Interviewer: The starting design is a nanobody against a DUF3489 domain-containing protein from Hyphomicrobiales.

Target: MAKPKPQPIADAAPATLTSRTTKQELVLSLLNRKEGASVEDIMKATSWQGHSVRGFFAGTVKKKLGFTLTSSRAEGEVRRYRIELRGAR

Starting nanobody: QVQLQESGGGLVQPGGSLRLSCAASGTIANIPAMGWYRQAPGKERELVASIMRLGLTFYAESVEGRFTISRDNVKNTLYLQMNSLKPEDTAMYYCRDQDTQSWGQGTQVTVSS

This is the structural model for those sequences.
Amino acid sequence: MAKPKPQPIADAAPATLTSRTTKQELVLSLLNRKEGASVEDIMKATSWQGHSVRGFFAGTVKKKLGFTLTSSRAEGEVRRYRIELRGAR
Amino acid sequence: QVQLQESGGGLVQPGGSLRLSCAASGTIANIPAMGWYRQAPGKERELVASIMRLGLTFYAESVEGRFTISRDNVKNTLYLQMNSLKPEDTAMYYCRDQDTQSWGQGTQVTVSS
Repeated sequence: MAKPKPQPIADAAPATLTSRTTKQELVLSLLNRKEGASVEDIMKATSWQGHSVRGFFAGTVKKKLGFTLTSSRAEGEVRRYRIELRGAR
Repeated sequence: QVQLQESGGGLVQPGGSLRLSCAASGTIANIPAMGWYRQAPGKERELVASIMRLGLTFYAESVEGRFTISRDNVKNTLYLQMNSLKPEDTAMYYCRDQDTQSWGQGTQVTVSS
């Protein structure tokens, strides 16, 4: 049996995948990568504004899904966000 | 709002397997996210696995590689295949619609030698 793991939907979703659900799963796949994603990465991938990205973090990722959202910033780089289920509710 | 009913729990020896089912009273195809949770006695309820509408899955580190979440949109059923079970997997397992926050009633899994 193949080990299940998240698959990225696409690096940049085609225009035909502009539904809210498709963009939400794209963001989740970016956040699930080992390196995570910056707010700017997500804005480029979804065409969302920054406030919509942050609203998605708070309302869907943390509140509805109960995932833990962590962030880190290497010196001289932008802040990257990453999700995990440990401690999720 | 759909109603959820878990089944498939039971008593199993360490190393064994079980498949949990979560039957929905209605269509699950458009539910944005569904998940399996578990609660052992004296512990907090924890998210074990989640599956998004388009198939993206997430797993708690403690079950990665051993558990598989899936959904069948024709039968309106969410599944959790549990392999290589350990005593620490003993818990009440709950199905949840993570968008509406609706819970099932739970099914008991007991792993003991």

How does it sit on the target?

Designer: Its CDR2 lies against a largely helical surface. Binder Met52, Leu56 and Phe58 gather around target Leu28, while binder Leu47, Ser50 and Phe58 meet target Phe67. Binder Arg53 and Leu54 make backbone hydrogen bonds to target Glu25, and CDR3 reaches target Lys64 and Leu65. These structures and all the binding outcomes are predictions, with no measurements behind them.

Interviewer: With that nanobody as the parent sequence, what do the mutations Arg53 to Ser and Leu56 to Val do?

Designer: Predicted binding is greatly reduced. In the parent sequence, Arg53 rests against target Thr21, and Leu56 against target Leu28 and Ser29. Shorter side chains may fail to reach them, but the variant cannot be placed reliably, and the two effects are not separated.

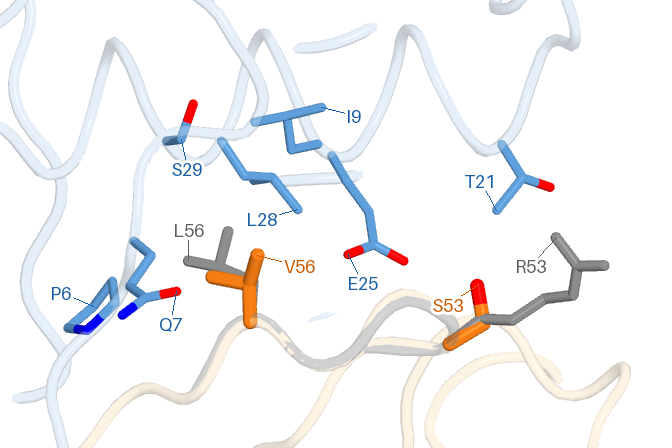
Arg53 to Ser and Leu56 to Val, overlaid on the parent pose near target Thr21, Glu25 and Leu28, with old side chains gray, new ones orange and target residues blue. Dashes in these pictures mark polar contacts in a single prediction; the description keeps to bonds found in a majority of the models.

Interviewer: What about Asp99 to Gly in CDR3?

Designer: This variant is expected to be a much weaker binder. Asp99 forms a salt bridge with target Lys64, which glycine cannot do. No dependable complex emerges, but losing that charge pair and loosening the loop are both plausible causes.

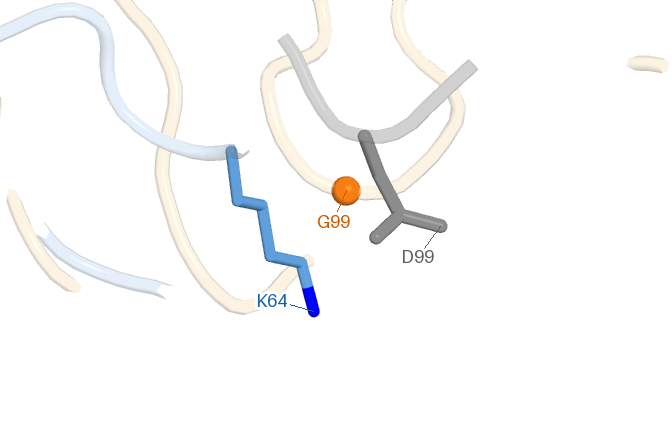
Asp99 to Gly beside target Lys64.

Interviewer: And Ser50 to Arg with Phe58 to Leu, both in CDR2?

Designer: Predicted affinity decreases sharply, and the binding geometry becomes uncertain. Both original residues touch target Phe67, with Phe58 also reaching target Ile83 and Leu85. A long, charged arginine may suit this greasy patch poorly, though the leucine could contribute too.

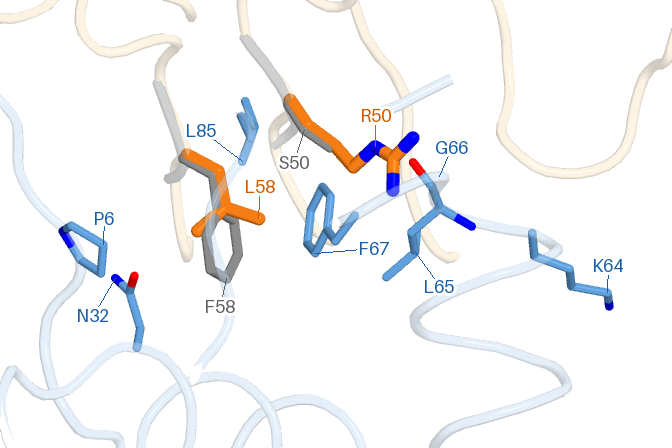
Ser50 to Arg and Phe58 to Leu, overlaid on the parent pose near target Phe67 and Leu85.

Interviewer: How does Arg53 to Asn fare alongside Leu54 to Ile?

Designer: The pair is predicted to be strongly deleterious. Both positions normally make backbone hydrogen bonds to target Glu25, and Leu54 also leans on target Thr22. Isoleucine branches close to the backbone and might distort this stretch, but there is no trustworthy structure to confirm that or to clear the asparagine.

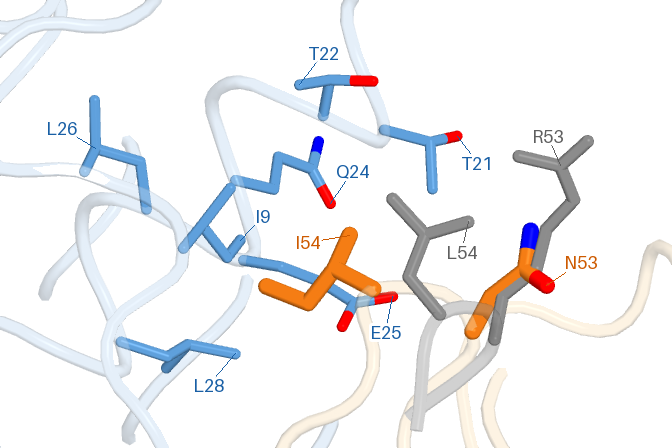
Arg53 to Asn and Leu54 to Ile, overlaid on the parent pose near target Thr21, Thr22 and Glu25.

Interviewer: What happens with Leu56 to Phe alone?

Designer: It is predicted to diminish binding severely. Leucine fits against the target helix at Leu28 and Ser29, whereas the variant finds no clear placement. Phenylalanine is also hydrophobic, so the likely difficulty is its broad, rigid ring.

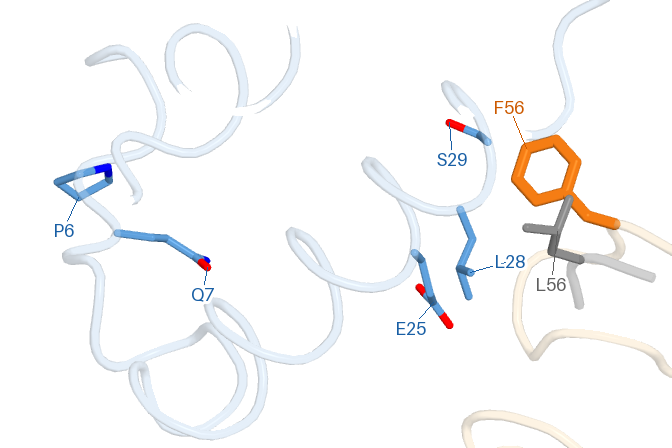
Leu56 to Phe near target Glu25, Leu28 and Ser29.

Interviewer: And Ala33 to Gly, in CDR1?

Designer: Predicted binding is reduced. Alanine only grazes target Leu65, and glycine makes no consistent contact. Elsewhere, binder Gln101 loses its hydrogen bond to the backbone of target Lys64, and binder Leu47 parts from target Ala88. The methyl group may help hold the binding surface in shape.

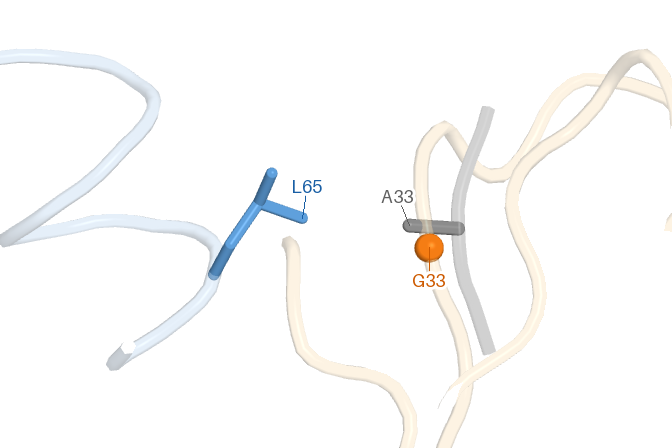
Ala33 to Gly beside target Leu65.

Interviewer: What comes of Leu54 to Ile with Phe58 to Glu?

Designer: A far weaker binder is expected, with no well-defined orientation. Phe58 sits among target Leu28, Phe67, Ile83 and Leu85, where a carboxylate would probably shed water without finding a positive partner. Ile54 may also disturb the contacts with target Thr22 and Glu25.

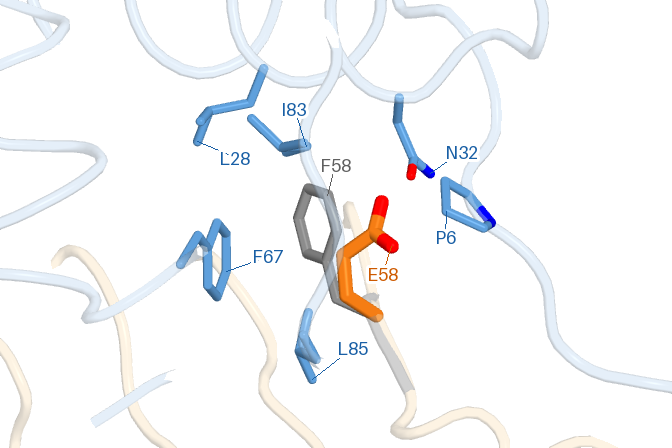
Phe58 to Glu, overlaid on the parent pose near target Leu28, Phe67, Ile83 and Leu85.

Interviewer: How about Met52 to Leu in CDR2 and Gln98 to Leu in CDR3?

Designer: Predicted affinity decreases steeply. Met52 lies across target Glu25, Leu28 and Leu65, while Gln98 touches that same Leu65 and hydrogen bonds to its backbone. Leucine is less adaptable than methionine and lacks glutamine's amide. Either could matter, as the variant's contacts are unresolved.

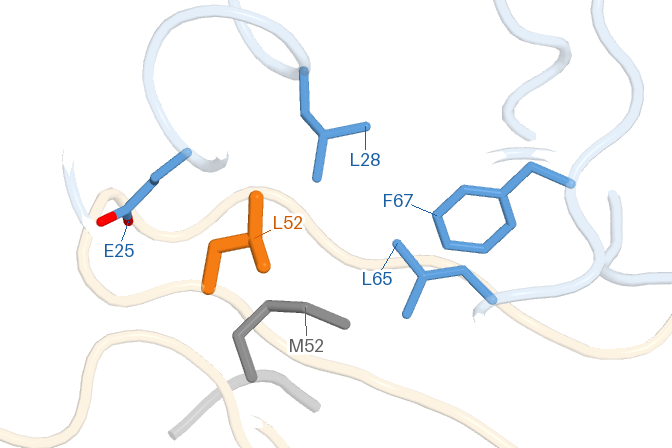
Met52 to Leu among target Glu25, Leu28, Leu65 and Phe67.

Interviewer: What about Leu56 to Met with Phe58 to Ile?

Designer: Together they are predicted to be deleterious. Met56 keeps target Leu28 and Ser29 and adds target Asn32. Ile58 keeps target Phe67, Ile83 and Leu85 but gives up target Leu28 and Asn32. Binder Met52 also trades target Leu65 for Phe67. These shifts do not reveal which mutation is costly.

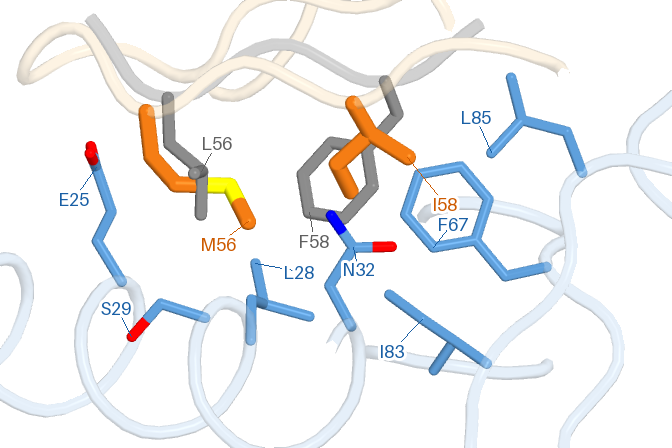
Leu56 to Met and Phe58 to Ile near target Leu28, Asn32, Phe67 and Ile83.

Interviewer: And Leu54 to Glu with Gly55 to Asn?

Designer: They are predicted to diminish binding greatly, leaving no credible docking. Leu54 lies against target Glu25, so a glutamate there could bring like charges together. Gly55 only brushes that target residue, but its backbone freedom may help CDR2 turn.

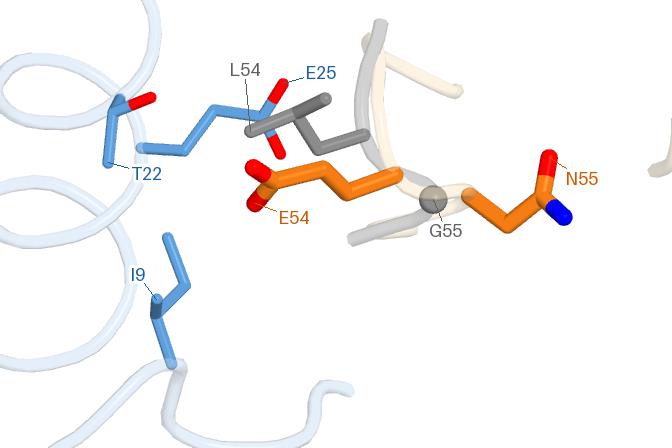
Leu54 to Glu and Gly55 to Asn, overlaid on the parent pose near target Thr22 and Glu25.

Interviewer: What does Leu54 to Lys do, combined with Gln101 to Glu in CDR3?

Designer: Predicted binding is much reduced. Lysine might seem a partner for target Glu25, but no reliable arrangement supports that. The variant replaces leucine's hydrophobic contact and removes the amide of Gln101, which hydrogen bonds to the backbone of target Lys64. Both losses could count.

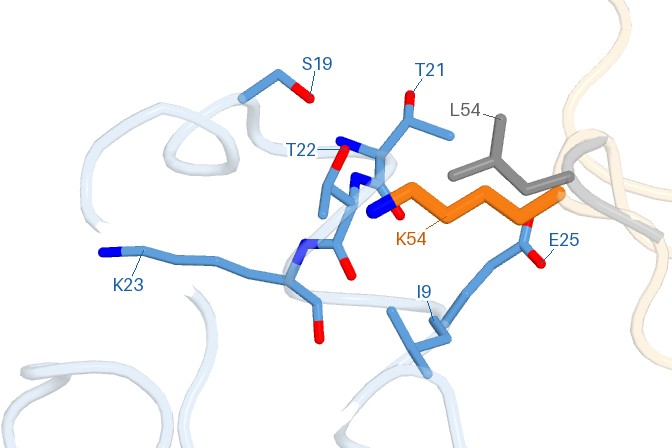
Leu54 to Lys, overlaid on the parent pose near target Thr21, Thr22 and Glu25.

Interviewer: What happens with Phe58 to Ile alone?

Designer: Predicted affinity increases, and this variant becomes the parent sequence. Ile58 gives up target Leu28 but retains target Asn32, Phe67, Ile83 and Leu85. Binder Asp99 gains close contact with target Lys64, while binder Met52 leaves target Leu65. A compact, branched side chain may fit the hydrophobic patch more comfortably, though the contacts alone do not explain the gain. It also points to Met56 as the liability in the earlier pair.

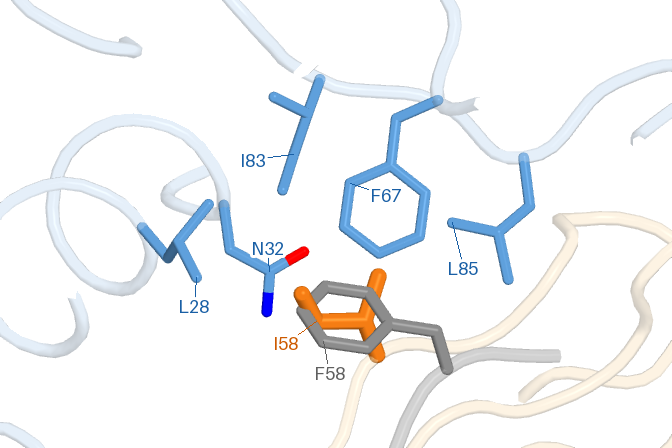
Phe58 to Ile among target Leu28, Asn32, Phe67, Ile83 and Leu85.

Interviewer: How does its CDR2 neighbour respond, with Tyr59 to Trp?

Designer: That mutation is predicted to be highly deleterious. Tyr59 has only a glancing contact with target Leu85, and the variant has no convincing placement. So slight a contact explains little, although the larger ring might disturb the nanobody's own surface.

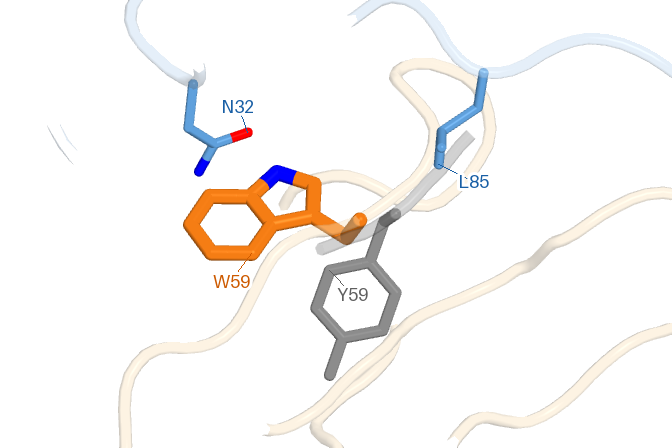
Tyr59 to Trp near target Asn32 and Leu85.

Interviewer: What about Pro32 to Phe in CDR1, with Met52 to Phe?

Designer: The variant is expected to be a weaker binder. Pro32 has no lasting contact, whereas Phe32 reaches target Thr21, Gln24, Glu25 and Leu28. Phe52 keeps methionine's partners and adds target Leu65. However, binder Ser50, Leu54 and Ile58 lose target Phe67, Thr21 and Ile83, respectively. The rings may gain their contacts at the expense of the existing fit.

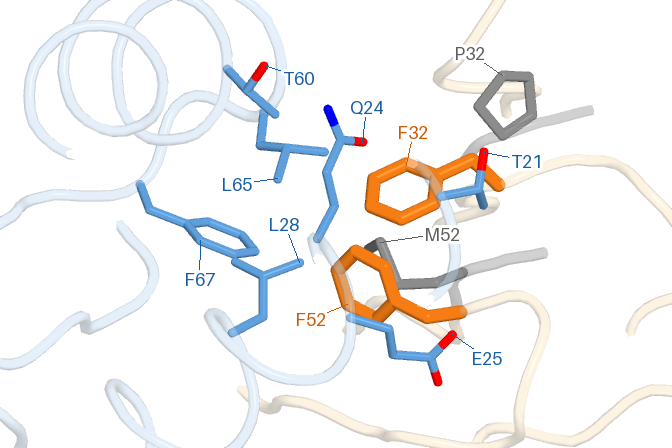
Pro32 to Phe and Met52 to Phe near target Thr21, Gln24, Glu25, Leu28 and Leu65.

Interviewer: And Arg53 to Ser with Gln98 to Phe?

Designer: The pair is predicted to boost binding, and both join Ile58 in the parent sequence. Ser53 keeps the backbone hydrogen bond to target Glu25. Phe98 exchanges glutamine's hydrogen bond for hydrophobic contact with target Leu65. The nanobody shifts, with its Met52 regaining target Leu65 and its Asp99 sitting less snugly against target Lys64 while keeping the salt bridge. Covering that leucine may be the benefit, but neither mutation is isolated.

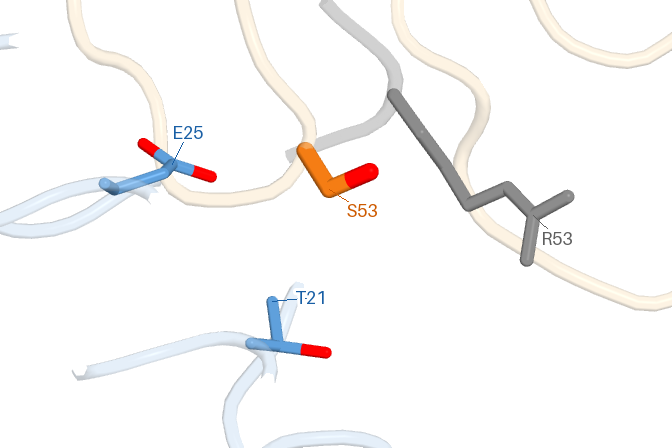
Arg53 to Ser beside target Thr21 and Glu25.

Interviewer: What follows from Leu54 to Arg with Ile58 to Tyr?

Designer: Predicted affinity decreases greatly, and the complex is poorly defined. Leu54 now covers target Thr21, Thr22 and Glu25, while Ile58 nestles against target Phe67, Ile83 and Leu85. Both replacements are larger and more polar, so either might spoil a close fit.

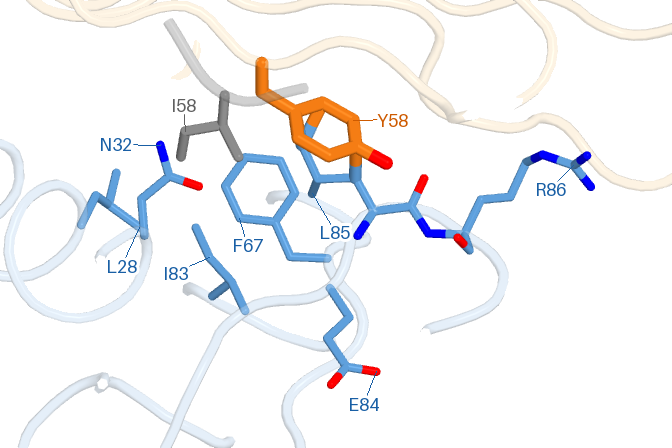
Ile58 to Tyr near target Asn32, Phe67, Ile83 and Leu85.

Interviewer: How about Leu56 to Tyr?

Designer: A much weaker binder is expected. Leu56 makes a backbone hydrogen bond to target Glu25 and lies on target Leu28 and Ser29. With tyrosine the placement is uncertain, as with phenylalanine, which suggests that this site accommodates aromatic rings poorly.

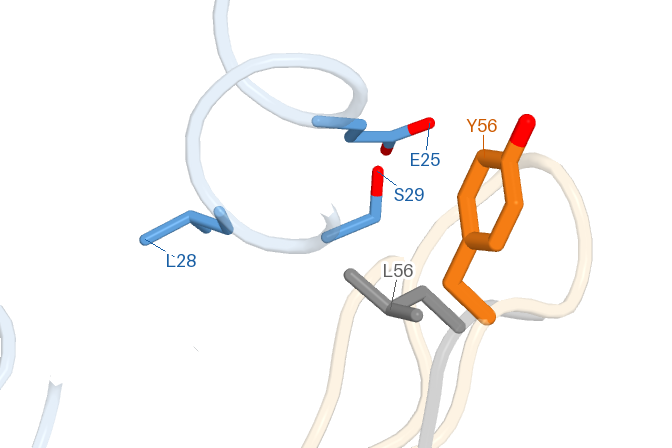
Leu56 to Tyr beside target Glu25, Leu28 and Ser29.

Interviewer: And Gly55 to Pro?

Designer: Predicted binding is drastically reduced, with no settled binding mode. Gly55 hardly meets target Glu25, but the binder residues on either side hydrogen bond to it through the backbone. Proline restricts backbone angles and lacks an amide hydrogen, so it probably disrupts that turn.

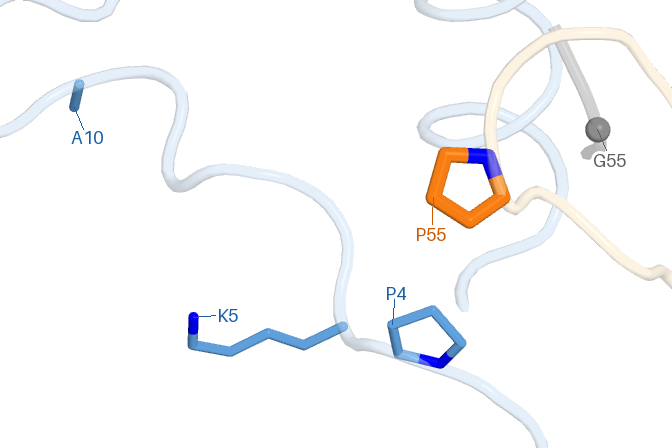
Gly55 to Pro with target Pro4, Lys5 and Ala10.

Interviewer: What does Leu54 to Met do?

Designer: It is predicted to be strongly deleterious. Met54 keeps target Thr21 and Glu25, including the backbone hydrogen bond, but loses target Thr22. Binder Ser50 leaves target Phe67, and binder Glu46 picks up target Gly87. Leucine's branched shape may matter, though these modest changes do not fully explain so large an effect.

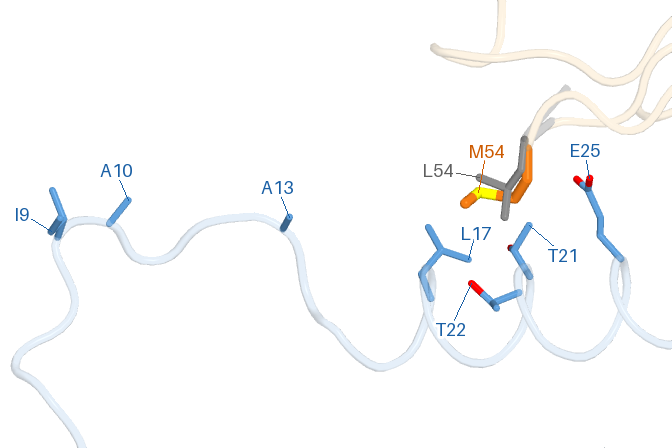
Leu54 to Met near target Thr21, Thr22 and Glu25.

Interviewer: Which design is best overall?

Designer: The one carrying Arg53 to Ser, Phe58 to Ile and Gln98 to Phe. It is expected to be a much stronger binder than the starting design, and its interface is modelled with confidence.

Final nanobody: QVQLQESGGGLVQPGGSLRLSCAASGTIANIPAMGWYRQAPGKERELVASIMSLGLTIYAESVEGRFTISRDNVKNTLYLQMNSLKPEDTAMYYCRDFDTQSWGQGTQVTVSS

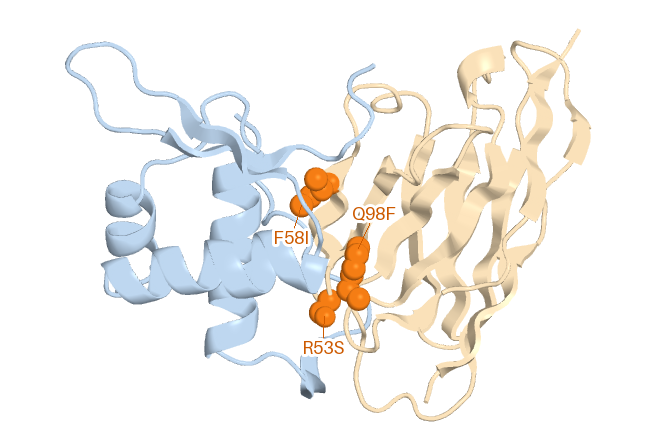
The final complex, with the target pale blue, the binder pale orange and the changed side chains Ser53, Ile58 and Phe98 as orange spheres.

Interviewer: So what does this target want from a binder?

Designer: The predictions favor a CDR2 with closely fitted aliphatic side chains: Leu54 against target Thr21, Thr22 and Glu25, Leu56 against target Leu28 and Ser29, and Ile58 against target Phe67, Ile83 and Leu85. Binder Leu47 and the small Ser50 complete the cover of target Phe67, while binder Met52 and Phe98 share target Leu65, although Phe98 is favored only in company with Ser53.

The favored design also keeps its polar anchors. Binder positions 53, 54 and 56 make backbone hydrogen bonds to target Glu25 around a flexible Gly55, and serine suffices at 53. The binder's acidic Asp99 and the amide of Gln101 hold target Lys64, and its framework Glu44 pairs with target Arg86.

On the binder, single mutations argue against aromatic rings at 56, methionine at 54, proline at 55, tryptophan at 59 and glycine at 33 or 99. Methionine at 56 is disfavored beside Ile58. Charges at 50, 54 and 58 also look unfavorable, though that evidence comes only from paired mutations. Predicted binding here seems to depend more on side-chain shape than on added bulk or extra contacts.